The binder covers a stretch of β-strands and neighbouring loops on small ribosomal subunit protein uS17. This surface offers a nonpolar patch, rich in methionine, valine and phenylalanine, alongside lysines and acidic side chains. The binder, a helical miniprotein of 81 residues, meets it mainly with helices 2 and 5.

Target sequence: METKKQTKKTEAAPKNERSIGIDVPFPQKSCTEEKCPFHGNLKVHGRIFVGTVIKDVFHKTVTIEFARQFYVPKYERYEKRRTRIKAHIPACLDVAKGDMLKIAETRPLSKTKNFVAVEVMKE

Starting binder: GEREMREYARVMKRFLRRNHMYTYFLILLQYLSEREIVRRVMRYAGMSAEEFERRSRSPEFRERMRRFFIRLIREAMERAQ

Backbone model:
């Protein structure tokens, strides 16, 4: 009768659903990408934005756009401002043109890219 | 009343945190006051704060509210255009 007992670590990261420091759901897909805030070692910090993806994904990069109005006391009126931000797309998120995408600030990933996608907000 | 609005806000925020949706509230605050956000949630949910909290554990209710918040954000962003 063989009683070989293998010690199985029941807490061995079976789902790897750790917090990334912001309040977003963990993606259902997994990936092995280093530049993934969920599965790799990319840290997120600072500002979070939501915008509409205005261009298709190209080389794991998207551009989001959002607009808002803010009051300018000097001129006693509201001014419309549009912001376009380039963000990295980790492989575990499926992003398409027209999606609402939540992005979070990271270390510089390229000259013009220091944000990463953290949630695709689909109805 | 004011008391009911405060209670609803508290229950709503707890629900959002439990479901990793608190950033939806923060984004909405860029477009709407907290009072307006709570009023819209109360109107859509159509239930008391107590019932909202009881239903908050239902996956179907969570998905329904998630879709509502995303729609509300999309509408607010479109109005700002």

All structures here are computed, and each change in binding reflects how a prediction model rates the variant's interface, not a measurement. Each variant makes one swap in the working design, the best binder so far, and is compared with it.

Problem: What does L26E, in binder helix 2, do?

Solution: Predicted binding is essentially unchanged, so L26 stays. The leucine has no steady contact with the target, and the glutamate only grazes target I48.

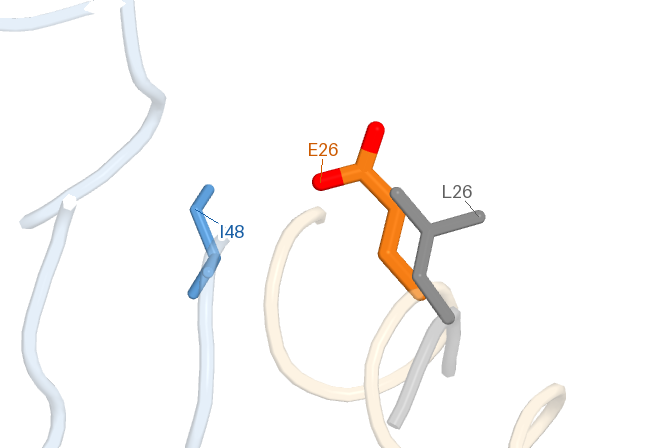
L26E beside target I48, with the old side chain gray, the new one orange and the target's residues blue. Dashes in these pictures mark polar contacts in a single prediction; the description keeps to bonds found in a majority of the models.

Problem: How does A80W, which enlarges a side chain in helix 5, fare?

Solution: Predicted affinity holds about level, and the swap is dropped. Alanine brushes target A67, R68 and K80, while tryptophan rests against A67, R68 and Q69 and makes a backbone hydrogen bond to K80. More contact does not guarantee a gain.

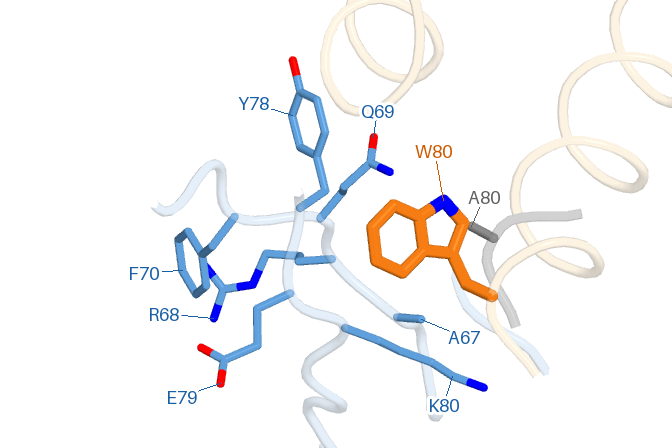
A80W with target A67, R68, Q69 and K80.

Problem: Does I27L, a change of branching in helix 2, matter?

Solution: The modelled interaction stays much the same, so I27 remains. Either isomer covers target V50. Elsewhere, binder A80 gains a backbone hydrogen bond to target K80, while binder Y22 and T23 lose some packing.

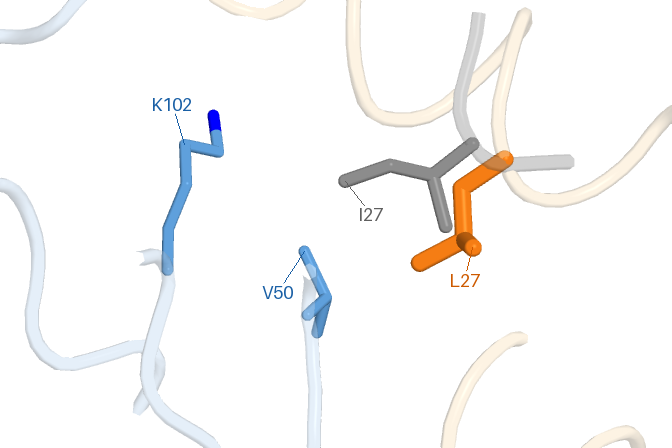
I27L with target V50 and K102.

Problem: What follows from Q30M in helix 2?

Solution: Predicted affinity increases, and Q30M joins the working design. Glutamine has no consistent partner, whereas methionine lies against target F49, F66 and R68. A flexible nonpolar chain probably suits the two aromatic rings better than an amide does.

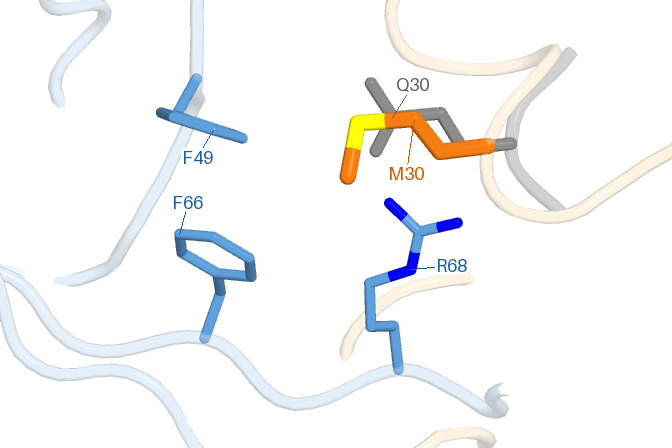
Q30M with target F49, F66 and R68.

Problem: What is the effect of I70M in helix 5?

Solution: The swap is predicted to impair binding and is discarded. Isoleucine sits against target M121 and E123; methionine keeps M121 but trades E123 for M100 and K122. The stiffer, branched isoleucine may fit this spot better.

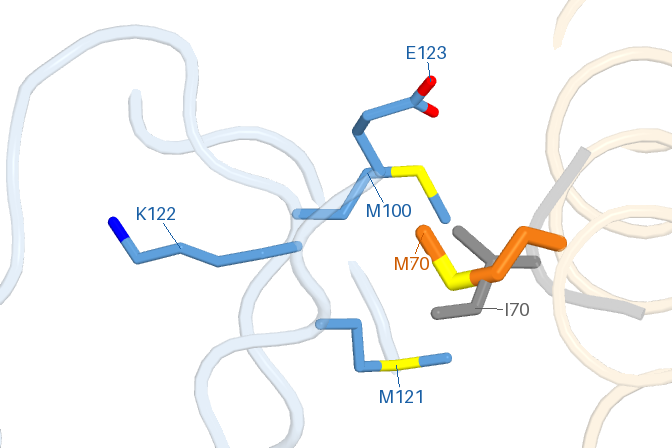
I70M with target M100, M121, K122 and E123.

Problem: How does the design respond to T23M in helix 2?

Solution: Predicted binding is sharply reduced, so T23 stays. Threonine nestles against target D23 and K102 and hydrogen-bonds to the lysine. The variant cannot be placed on the target with confidence, perhaps because methionine is longer and lacks the hydroxyl.

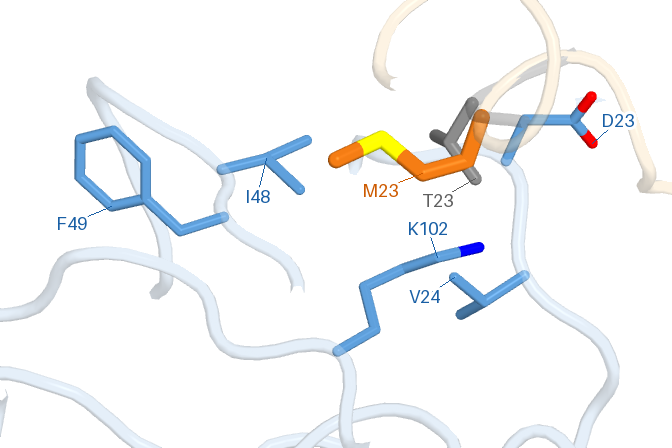
T23M laid onto the working design's pose, near target D23, V24 and K102.

Problem: What happens with R74N in helix 5?

Solution: The modelled interaction gets much weaker, and R74 is retained. Arginine lies along target M100 and E123 and forms a salt bridge with the latter. No reliable pose emerges with asparagine, which is neutral and probably too short to reach these partners.

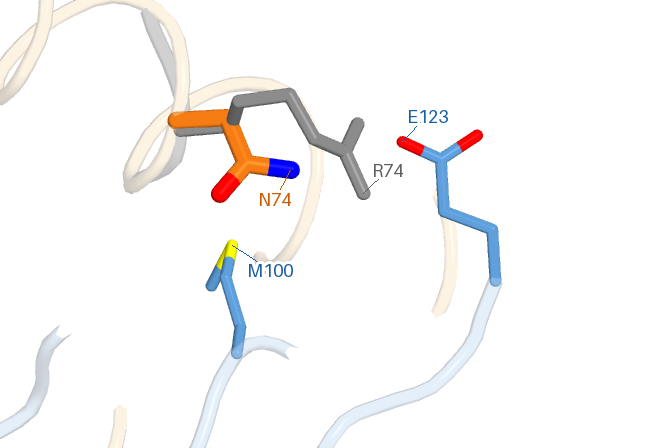
R74N overlaid on the working design's pose, with target M100 and E123.

Problem: Y24H exchanges one ring for another in helix 2. What results?

Solution: Predicted binding is greatly improved, and the swap is carried forward. Tyrosine contacts target K102, E119 and M121, hydrogen-bonding to E119. Histidine keeps M121 and bonds to K102 instead. Binder T23 also gains a hydrogen bond to the backbone of target D23, and binder I73 reaches target M121, suggesting that the smaller ring lets both helices settle more snugly.

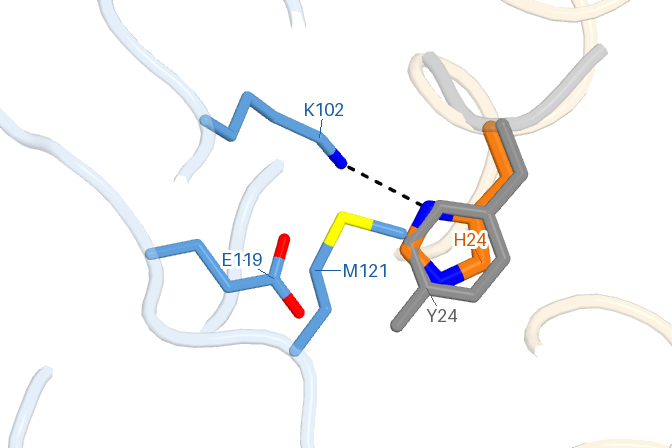
Y24H with target K102, E119 and M121.

Problem: What does H20M do in the loop before helix 2?

Solution: Predicted affinity hardly moves, and H20 stays. Methionine gives up the hydrogen bond to target D23 but leans on D23, V24 and P25, so that bond appears replaceable.

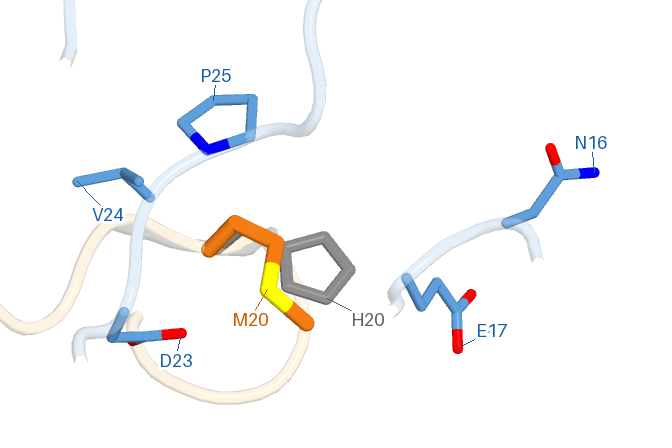
H20M with target D23, V24 and P25.

Problem: How does M77N, in helix 5, turn out?

Solution: Predicted affinity decreases, so M77 remains. Methionine covers target V50 and G51. In the variant, binder N77 and Y31 hydrogen-bond to the backbone of target A67, while binder I73 leaves target M121. The new bonds apparently do not repay the lost nonpolar packing.

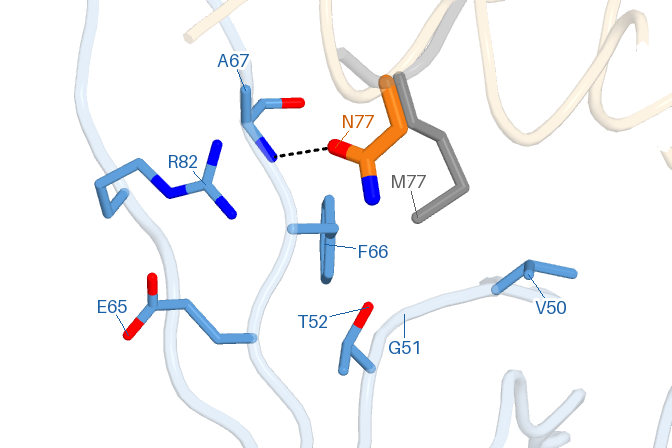
M77N with target V50, G51 and A67.

Problem: What comes of R66H in helix 5?

Solution: The modelled interaction gets weaker, and the swap is set aside. Arginine hydrogen-bonds to the backbone of target K122, whereas histidine only skims E119 and K122, probably for lack of reach. Binder I70 picks up target K122, but binder H24 loses target M121.

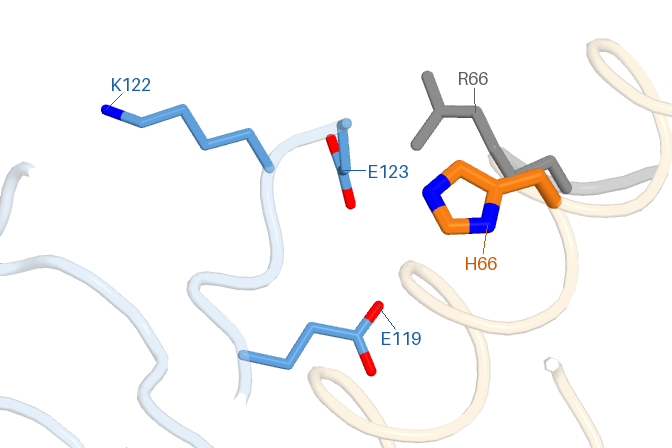
R66H with target E119, K122 and E123.

Problem: And R66Y, at the same position?

Solution: Predicted affinity decreases steeply, leaving R66 in place. Tyrosine bonds to target E119 instead of the K122 backbone, and binder I73 loses touch with target M121. Arginine's backbone bond, or its positive charge, seems hard to replace.

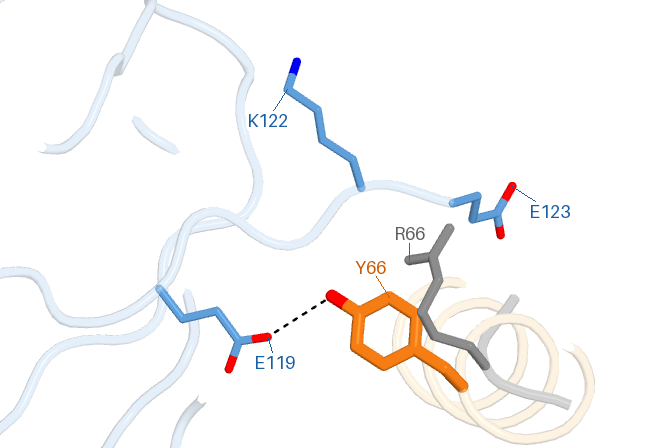
R66Y with target E119, K122 and E123.

Problem: Does Y22M, in helix 2, make a difference?

Solution: Predicted binding is reduced, so Y22 is kept. Both residues rest on target D23 and make a backbone hydrogen bond to it, so the contacts do not explain the loss.

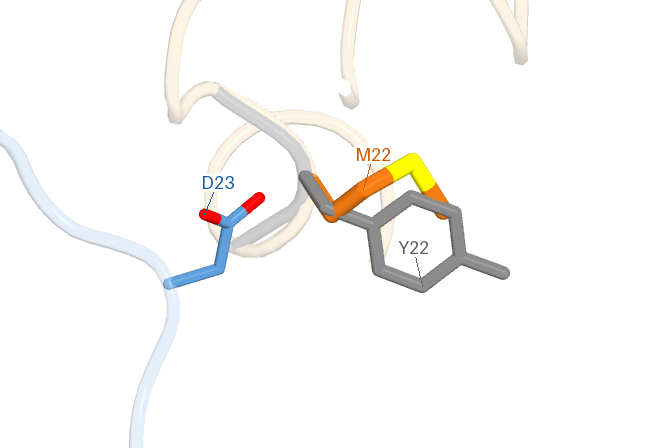
Y22M with target D23.

Problem: What is the result of Y31Q in helix 2?

Solution: This swap is predicted to impair binding severely and is not adopted. Tyrosine makes only glancing contact with target F66 and A67, and glutamine makes none that lasts. Such light contact does not account for so large an effect.

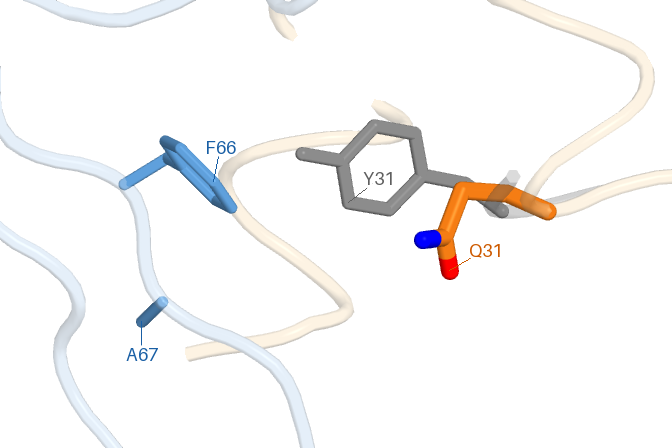
Y31Q with target F66 and A67.

Problem: How does R67K, in helix 5, compare with the working design?

Solution: Predicted binding is about the same, and R67 stays. Both long, positive side chains lie against target E123, and either seems to serve.

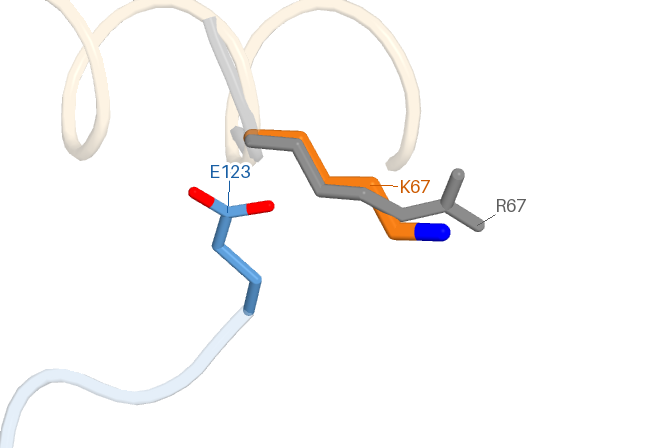
R67K with target E123.

Problem: T23K puts a positive charge into helix 2. What follows?

Solution: The modelled interaction becomes far weaker, so T23 remains. Threonine fits against target D23, V24 and K102, hydrogen-bonding to the D23 backbone and to K102. Lysine, like methionine, leaves the binder's placement uncertain, which suggests that this site needs a small polar residue.

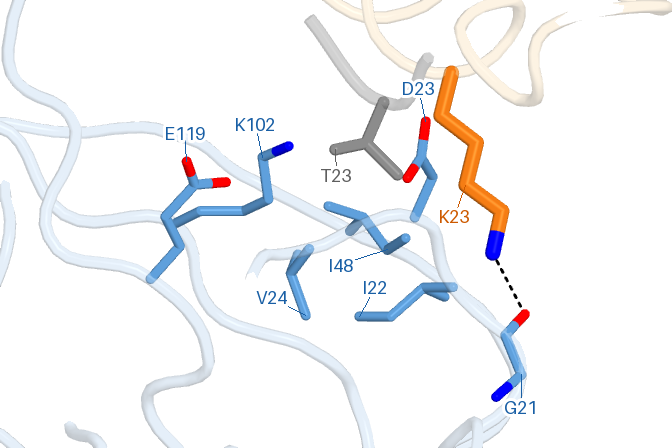
T23K with target D23, V24 and K102.

Problem: H24D puts a negative charge into helix 2. What follows?

Solution: Predicted affinity increases, and D24 enters the working design. Histidine's hydrogen bond to target K102 becomes a salt bridge, and binder I70 gains contact with target K122. These gains seem to outweigh both the lost packing against target M121 and the like charge of nearby target E119.

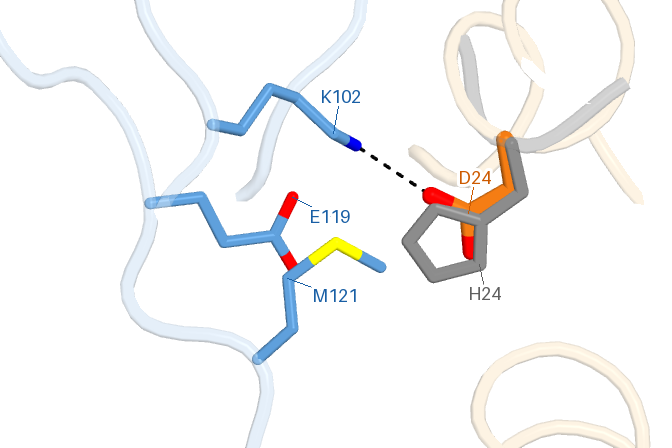
H24D with target K102, E119 and M121.

Problem: With binder D24 now in place, what does R66Y do in helix 5?

Solution: Predicted binding is again greatly reduced, and R66 stays. This time the variant has no dependable pose. Losing arginine's hydrogen bond to the backbone of target K122 is a plausible cause, consistent with both earlier swaps here.

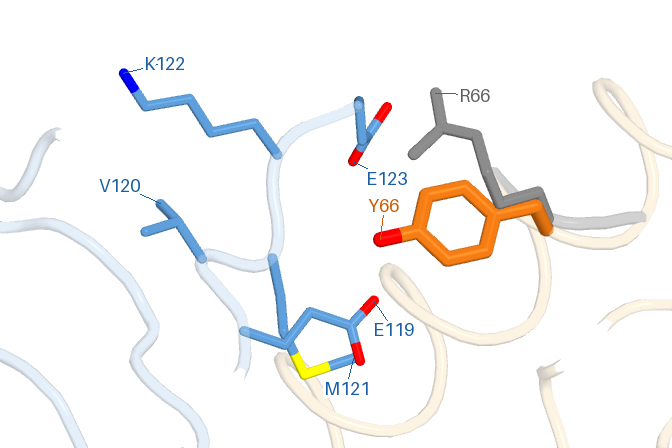
R66Y laid onto the working design's pose, with target E119, M121, K122 and E123.

The best design overall carries Q30M and Y24D, the latter reached by way of histidine. Its interface is modelled with confidence, and its predicted binding is much stronger than that of the starting binder.

Final binder: GEREMREYARVMKRFLRRNHMYTDFLILLMYLSEREIVRRVMRYAGMSAEEFERRSRSPEFRERMRRFFIRLIREAMERAQ

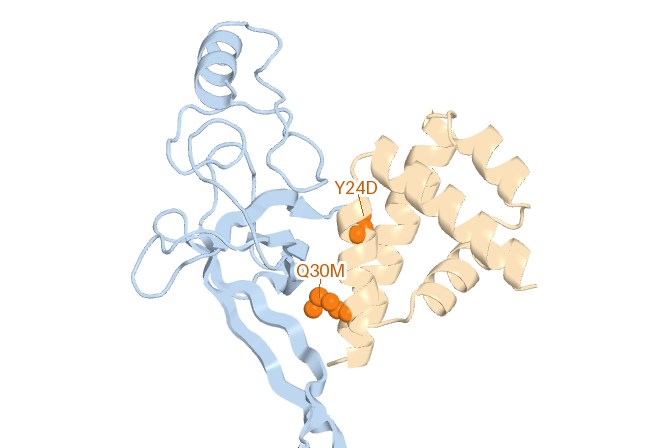
The whole final complex, with the target pale blue, the binder pale orange and the side chains that differ from the start as orange spheres.

Against this target, the predictions favor nonpolar side chains over the strands. From binder helix 2, I27 covers target I48, F49 and V50, and M30 meets target F49 and R68. From helix 5, I70, I73 and M77 together cover target V50, G51, M100 and M121.

Around that patch, they favor specific polar partners. Binder position 23 does best as a small threonine bonded to target D23 and K102, and position 24 as an aspartate paired with target K102. Arginines suit binder positions 66 and 74, reaching the target's K122 backbone and E123 side chain respectively. Binder positions 20, 26, 27, 67 and 80 tolerate the swaps tried without clear benefit.

The predictions argue against long side chains at binder position 23, rings at 66, methionine at 70, and asparagine at 74 or 77. They also favor keeping binder Y22 and Y31, whose value is greater than their modelled contacts suggest.